# Reading the interface between a minibinder and a UspA domain

The starting design was a 77-residue minibinder, modelled with its first strand lying alongside a strand of its target, a UspA domain-containing protein. All structures and binding effects described here came from prediction, and none was measured.

Target sequence: MSLYDSILIATDGSETSNLAVRNGLEIAKNNSSEVTVLYVFDTEYYAAATGSVPSAEAIKNLSNVVSKSAMDYVLREAAARGIEVNPKVIIGHPAETIIEESAKHSLVVCGSVGRTNVSRILLGSVAEKVARMAACPVLICRKMQ

Starting binder: MSEKEILKEFLKKLNENHNLVLEIYVGDNADKAIKAFDKALLELAKEYGEILKADFEDGELILYETDDFVIYAIKKD

This is the structural model for those sequences.
Amino acid sequence: MSLYDSILIATDGSETSNLAVRNGLEIAKNNSSEVTVLYVFDTEYYAAATGSVPSAEAIKNLSNVVSKSAMDYVLREAAARGIEVNPKVIIGHPAETIIEESAKHSLVVCGSVGRTNVSRILLGSVAEKVARMAACPVLICRKMQ
Amino acid sequence: MSEKEILKEFLKKLNENHNLVLEIYVGDNADKAIKAFDKALLELAKEYGEILKADFEDGELILYETDDFVIYAIKKD
Repeated sequence: MSLYDSILIATDGSETSNLAVRNGLEIAKNNSSEVTVLYVFDTEYYAAATGSVPSAEAIKNLSNVVSKSAMDYVLREAAARGIEVNPKVIIGHPAETIIEESAKHSLVVCGSVGRTNVSRILLGSVAEKVARMAACPVLICRKMQ
Repeated sequence: MSEKEILKEFLKKLNENHNLVLEIYVGDNADKAIKAFDKALLELAKEYGEILKADFEDGELILYETDDFVIYAIKKD
């Protein structure tokens, strides 16, 4: 499998992840890549924020509602480039889910916010885990300060 | 060996103990960085054919760096 054959783009709807979406889609356009766009719905983050643990059915419905804005953005950016993508919403821990999914792809694309005061590899906690443990190479898109 | 085969062998050998990371700093100006990355990766693959016998140290190793992006290898956990 060549580096750009199957691209996994991770998004959480943030501006940083939208940067990764645009760059990942541009790579895909230039290389005729297969594209999967992954949104991970983190039930632990949601439970901590709301103080409740929803039923499995409620979690599935909520994941679709919460991810919709992020996925609509991806679909618009893909359409603008003439690219079809495979959107995927998975319930789980973000880093672990991205790492598991990476085994099915040739390149992971994700965003990160920069940190100061660390080695020149300065990543957010999700991106750091993905960079170290993914089953394929990782493209990190970082906005300049 | 074709350039595709050289790159594939490099990535295969690197992945035995490390993961390849490209970090782009240029935001929406990534087209230039990605093209430079492709060229840099192929040149690294050609140069590192013998160097892949050497162990990379723990942590990370910067393989190529510009103002716009960094290519580095991170030792797998």

Binder residues L20, L22 and I24 made backbone hydrogen bonds along the target's V138, I140 and R142, while binder E23 formed a salt bridge with that arginine. From the binder's second helix, I34, F37 and D38 met target I27, L3 and Y4, respectively. Each candidate below was made from the best design so far, called the template. Residues belong to the binder unless marked as the target's.

## The paired strand and its neighbors

Once E23→D + Y25→L + K76→E was introduced, predicted binding became weaker. D23 kept the salt bridge with target R142, and L25 still leaned on that arginine but lost target M144. Position 76 only grazed the target before and after. The loss could not be assigned to any one mutation.

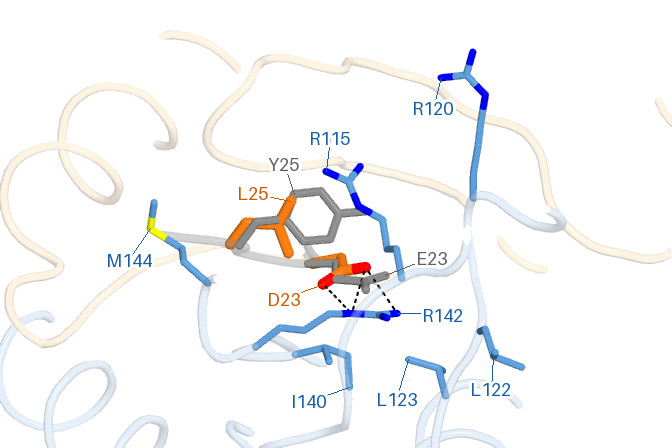
E23→D and Y25→L near target I140, R142 and M144, with old side chains in gray, new ones in orange and target residues in blue. Dashes in these pictures mark polar contacts in a single prediction; the text counts only contacts that most of the models share.

Consider N15→Q, which tended to leave predicted binding alone. In the first helix, N15 had only brushed target A135 and P137. The longer glutamine hydrogen-bonded to the backbone of target A135 and rested against target P137, but this brought no clear benefit, and the template kept asparagine.

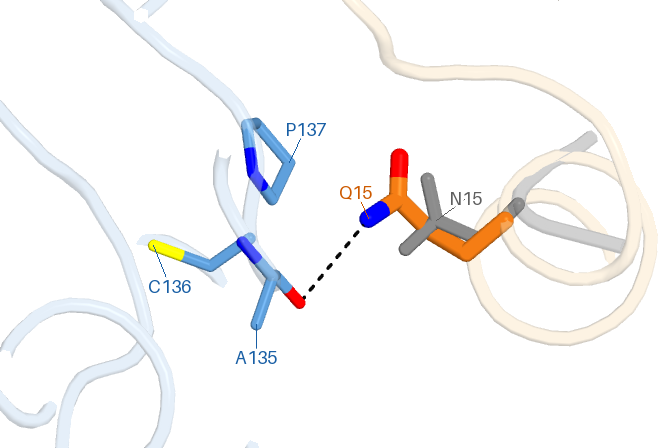
N15→Q beside target A135, C136 and P137.

L20→D + I62→V + Y72→K rendered the binder far weaker than the template in prediction, and it could no longer be placed reliably. L20 had covered target P137 and Y72 had touched target I121, while I62 had no lasting partner. Putting charges against those nonpolar surfaces was a plausible cause, since burying a charge means stripping away its water.

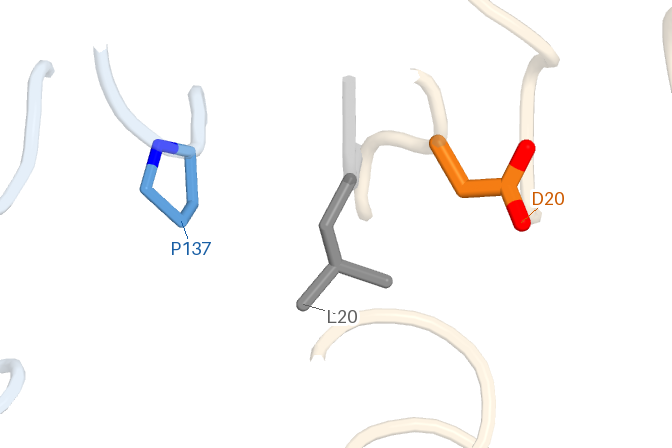
L20→D next to target P137.

With K8→S + L22→P + I24→V in place, the candidate became a far weaker predicted binder, with no dependable position on the target. K8 had scarcely reached target M1, but L22 and I24 had both joined the strand pairing and touched target L139. Proline was the chief suspect because it lacks the backbone NH that pairing uses, although it was not tested alone.

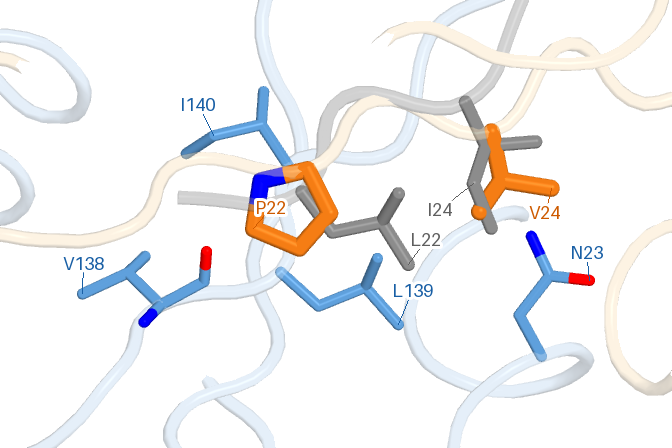
L22→P and I24→V with target N23, V138, L139 and I140.

Take Y25→H, which left computed binding about where it was. Tyrosine had lain against target R142 and M144, and histidine kept only the arginine contact. Reaching the methionine from this position therefore seemed dispensable. The starting design remained the template.

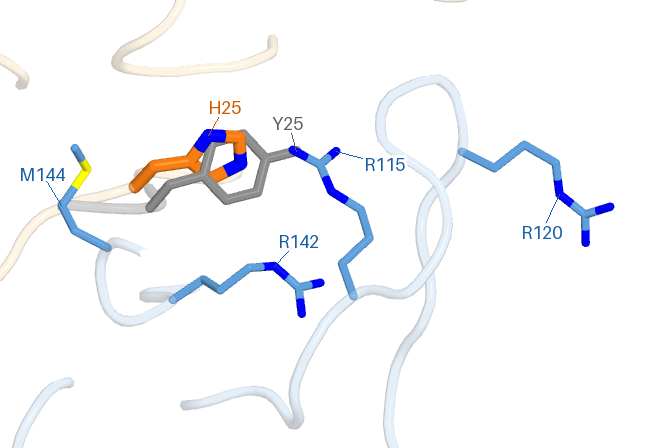
Y25→H among target R115, R120, R142 and M144.

L20→I + V26→D + F37→M made the binder far stronger than the template in prediction. I20 preserved leucine's contacts with target P137 and V138, and position 37 shifted from target L3 to Y4. Just past the strand, V26 had hardly met target R142, whereas D26 paired with its backbone, hydrogen-bonded to the backbone of target M144 and nestled against that residue.

Elsewhere, K4 gained target M1, and N15 bonded to the backbone of target A134 and settled against target A135, while I74 lost target A131. Longer strand pairing may have explained the gain, but no mutation was isolated. All three were carried forward.

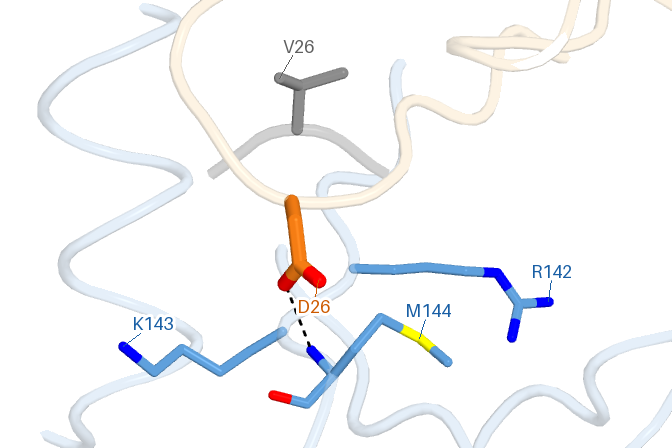
V26→D alongside target R142, K143 and M144.

## Around the rim of the interface

Once D31→I was introduced, the binder was predicted to hold less tightly. In the second helix, D31 had hydrogen-bonded to target N30, despite sitting near the like charge of target E26. Isoleucine removed the charge and lay against target I27 and N30, but gave up the bond. This spot appeared to suit a small polar group better than added hydrophobic surface.

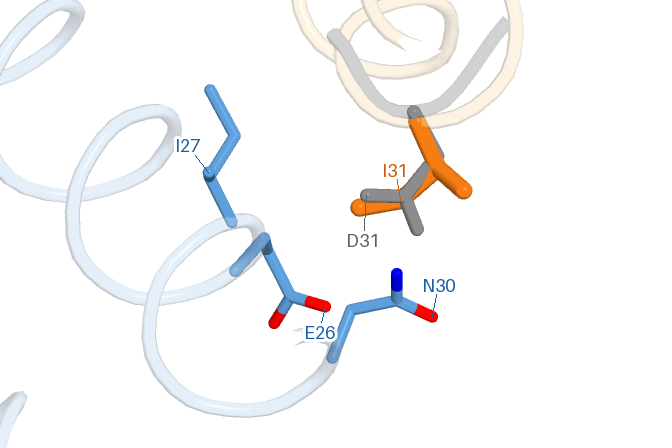
D31→I facing target E26, I27 and N30.

Consider N29→F, which made little difference to modelled binding. This loop asparagine had only skimmed target N23, and phenylalanine found no stable contact. With apparently little to lose and nothing for the ring to cover, the template stayed unchanged.

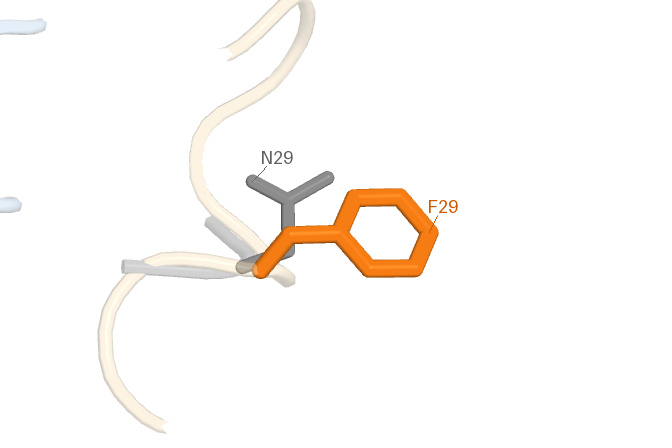
N29→F, with no target residue close enough to be drawn.

E60→K rendered the binder more potent than the template in predicted binding, and it was kept. On the second strand, E60 had formed a salt bridge with target R120, whereas lysine had no persistent partner on the target. The contacts did not explain the gain, a reminder that a modelled salt bridge need not be an asset.

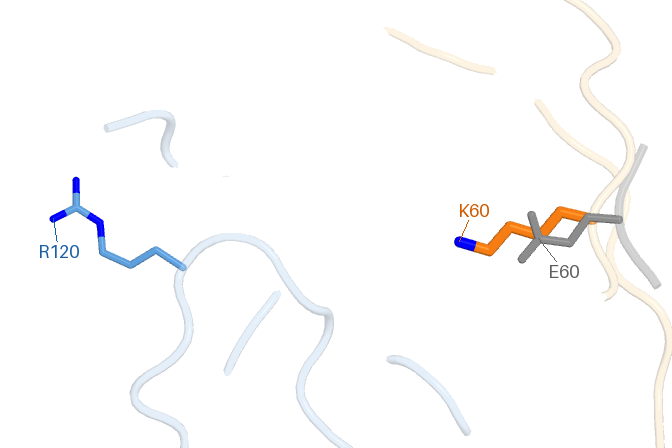
E60→K near target R120.

After L7→I + Y25→F + D31→S, predicted binding was neither tighter nor weaker. I7 still touched target L3, and F25 retained target R142 and M144, suggesting that tyrosine's hydroxyl was unnecessary. S31 hydrogen-bonded to target E26 and N30, where D31 by now made only a glancing contact. However, K4 lost its bonds to target S2 and D5. Gains and losses may have cancelled, and the candidate was not adopted.

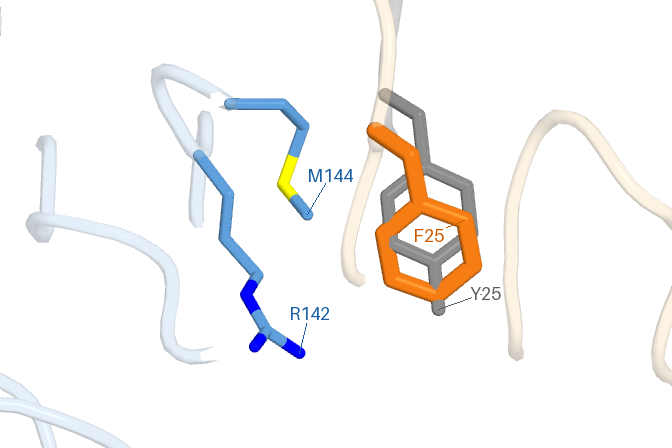
Y25→F beside target R142 and M144.

Take L7→I + Y25→V + G27→T, which tended to worsen computed binding. This time position 7 lost target L3, and V25 kept target M144 but lost R142. Position 27 traded a faint contact with target N23 for one with target L19. The first helix's contacts also shifted, with K8 giving up its salt bridge to target D5. Losing the ring against the arginine may have contributed, since the tolerated histidine and phenylalanine both preserved it.

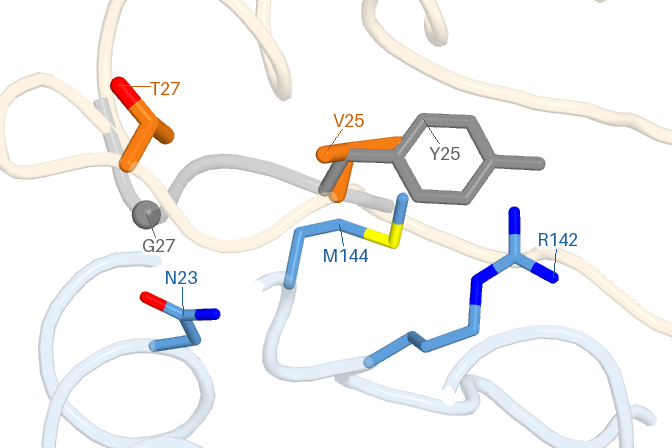
Y25→V and G27→T with target N23, R142 and M144.

## The binder's helices and the target's loops

N15→Q, made on the current template, rendered predicted binding far weaker. Glutamine touched target C136 but gave up asparagine's hydrogen bond to the backbone of target A134 and its contact with target A135. K4 also lost its bonds to target S2 and D5. The same mutation had been harmless in the starting design, probably because N15 had not yet acquired a close fit to lose.

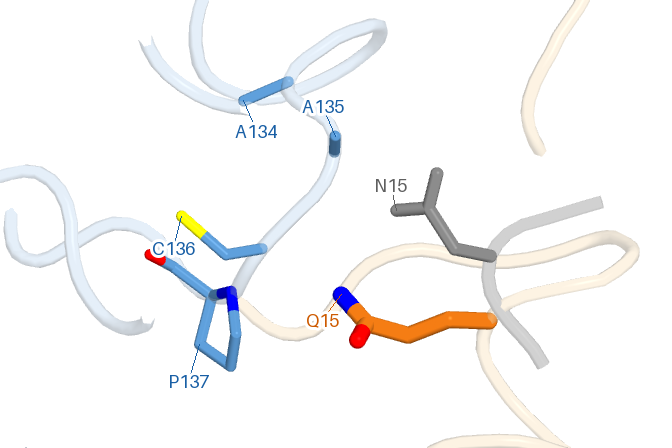
N15→Q beside target A134, A135, C136 and P137.

Once I20→M + D31→E + M37→K was introduced, the candidate became a much weaker binder in prediction. M20 preserved the strand contacts, and E31 found a hydrogen bond to target N31. K37, however, lost methionine's contact with target Y4 and only grazed target L3, while K4 let go of target M1, S2 and D5. A charge at the nonpolar site around position 37 was a plausible cause, though not an isolated one.

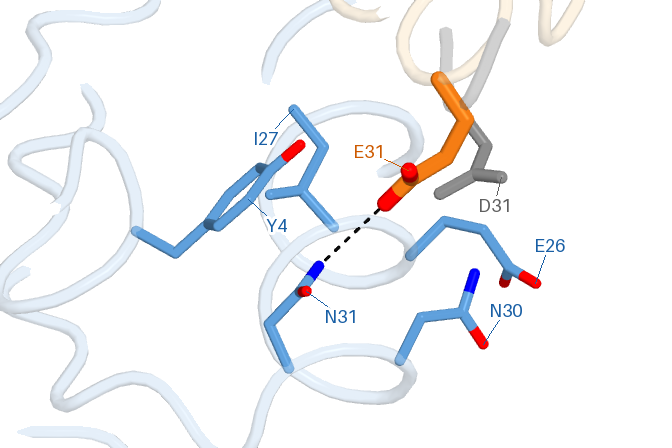
D31→E among target Y4, E26, I27, N30 and N31.

Consider L41→I, which improved predicted binding and joined the template. Leucine in the second helix had been at the limit of reach of target L3 and Y4, whereas isoleucine sat against target L3. The side chains are the same size but branch differently, so the benefit probably came from shape.

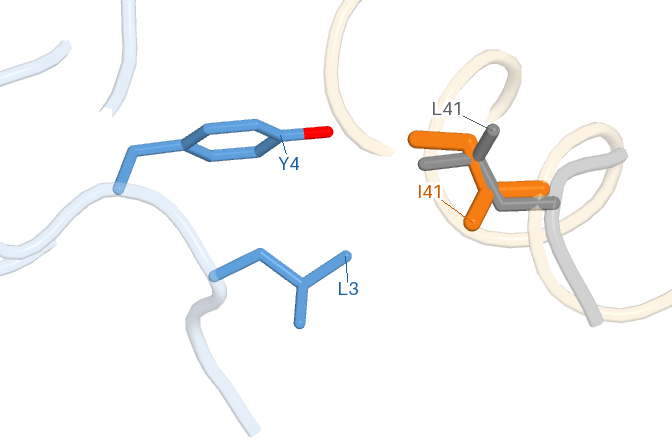
L41→I next to target L3 and Y4.

N15→L left the binder far less potent than the template in computed binding. Leucine rested on target C136 and P137, but its side chain could not replace the hydrogen bond to target A134. Although K76 picked up a bond to that backbone, E3 and L7 lost target M1, and I41 lost target L3. Together with the glutamine result, this suggested that both the length and the polarity of asparagine now mattered.

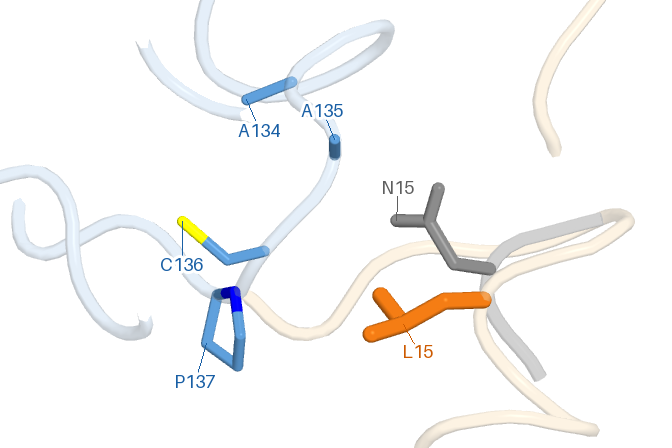
N15→L beside target A134, A135, C136 and P137.

## Along the central strand

With V21→A + I34→T + K76→L introduced, predicted binding fell sharply, and no trustworthy arrangement of the complex emerged. V21 had touched target A131, I34 had spanned target Y4 and I27, and K76 had rested on target M133. Shrinking one hydrophobic side chain and making another polar may have removed too much buried surface, but their shares remained unknown.

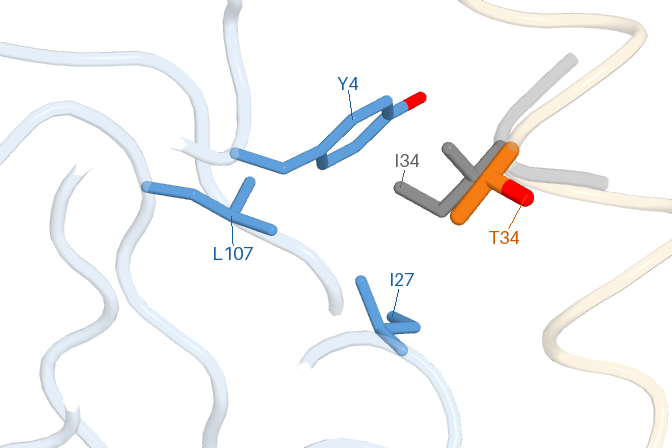
I34→T among target Y4, I27 and L107.

Take K4→A + D26→L + K76→R, which greatly worsened modelled binding. L26 kept the backbone bond to target R142, added one to target M144 and touched target L19, N23 and C141. Yet A4 lost all of lysine's contacts with target M1, S2 and D5, and K8 lost its salt bridge too. Position 76 left target M133 to bond with the backbone of target A134, while N15's bond moved to target A135. The losses around the first helix may have outweighed the new contacts.

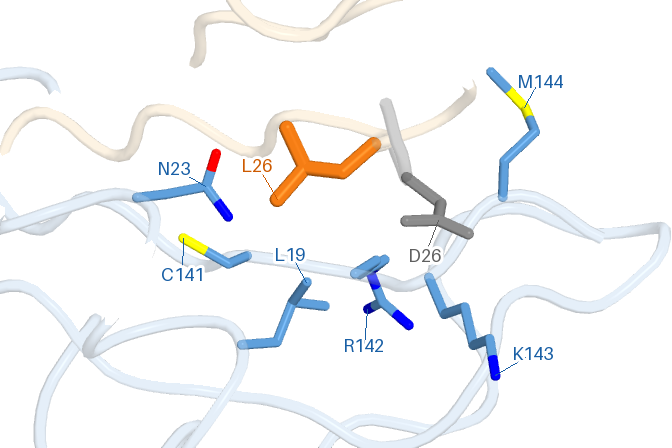
D26→L with target L19, N23, C141, R142 and M144.

E23→M rendered the binder far weaker than the template in prediction. Methionine touched target I121, L123, I140 and R142, but could not make glutamate's salt bridge with the arginine. Farther away, E3 and K4 lost target M1, and K4 lost target D5. Broader hydrophobic contact seemed a poor substitute for this charge pair.

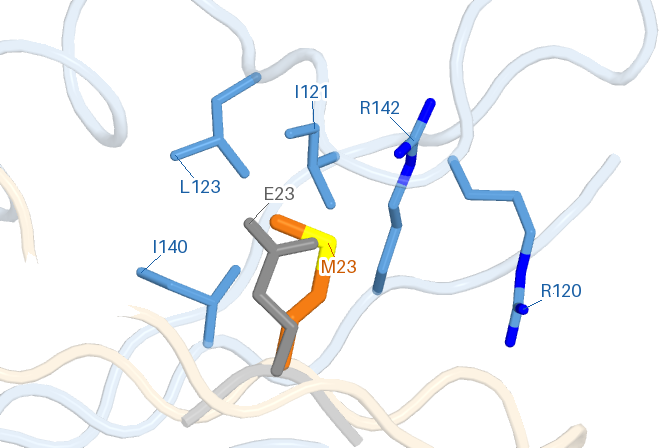
E23→M among target I121, L123, I140 and R142.

Once L22→N was introduced, the candidate became a far weaker predicted binder and could not be positioned with confidence. L22 had paired with the backbone of target V138 and I140 while covering target L139. Asparagine can make the same backbone bonds, so the result pointed to a need for the hydrophobic side chain itself.

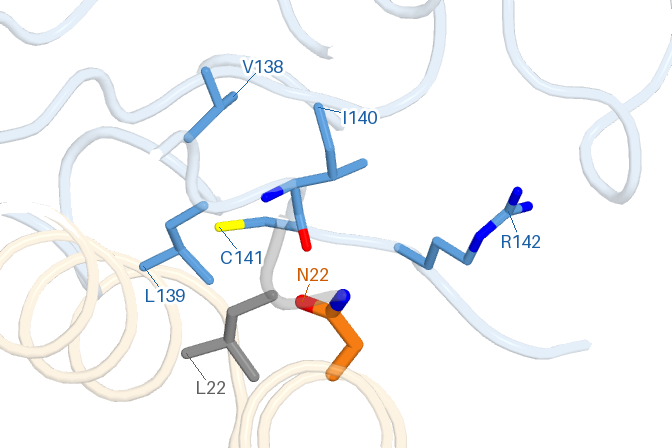
L22→N laid onto the earlier design's pose, beside target V138, L139, I140, C141 and R142.

## The whole interface

The best design carried L20→I + V26→D + F37→M + L41→I + E60→K. It was predicted to bind far better than the start, with a confidently modelled interface.

Final binder: MSEKEILKEFLKKLNENHNIVLEIYDGDNADKAIKAMDKAILELAKEYGEILKADFEDGKLILYETDDFVIYAIKKD

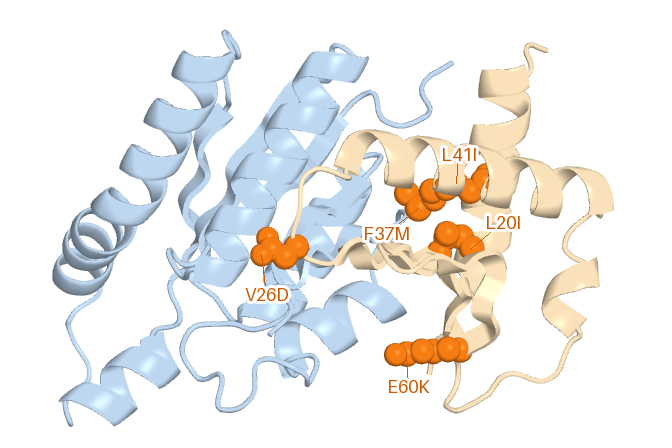
The final complex, with the target in pale blue, the binder in pale orange and side chains that differ from the start as orange spheres.

The predictions favored a binder strand paired with the target from V138 to R142, with backbone bonding extending to binder position 26. Hydrophobic side chains at 20, 22 and 24 covered target P137 and L139, with the clearest evidence for L22. Target R142 was best served by an acidic residue at 23 and, less certainly, a ring at 25.

Around that strand, the favored design used asparagine at 15 to reach the backbone of target A134, and lysines at 4 and 8 to meet target D5. Nonpolar residues at 34, 37 and 41 covered the patch formed by target L3, Y4 and I27, with isoleucine preferred to leucine at 41. Small polar residues suited position 31, and lysine beat glutamate at 60 for reasons the contacts left open.

The predictions argued against proline in the paired strand, polar or charged groups at its hydrophobic positions, and trading the polar bonds of N15 or E23 for more nonpolar contact.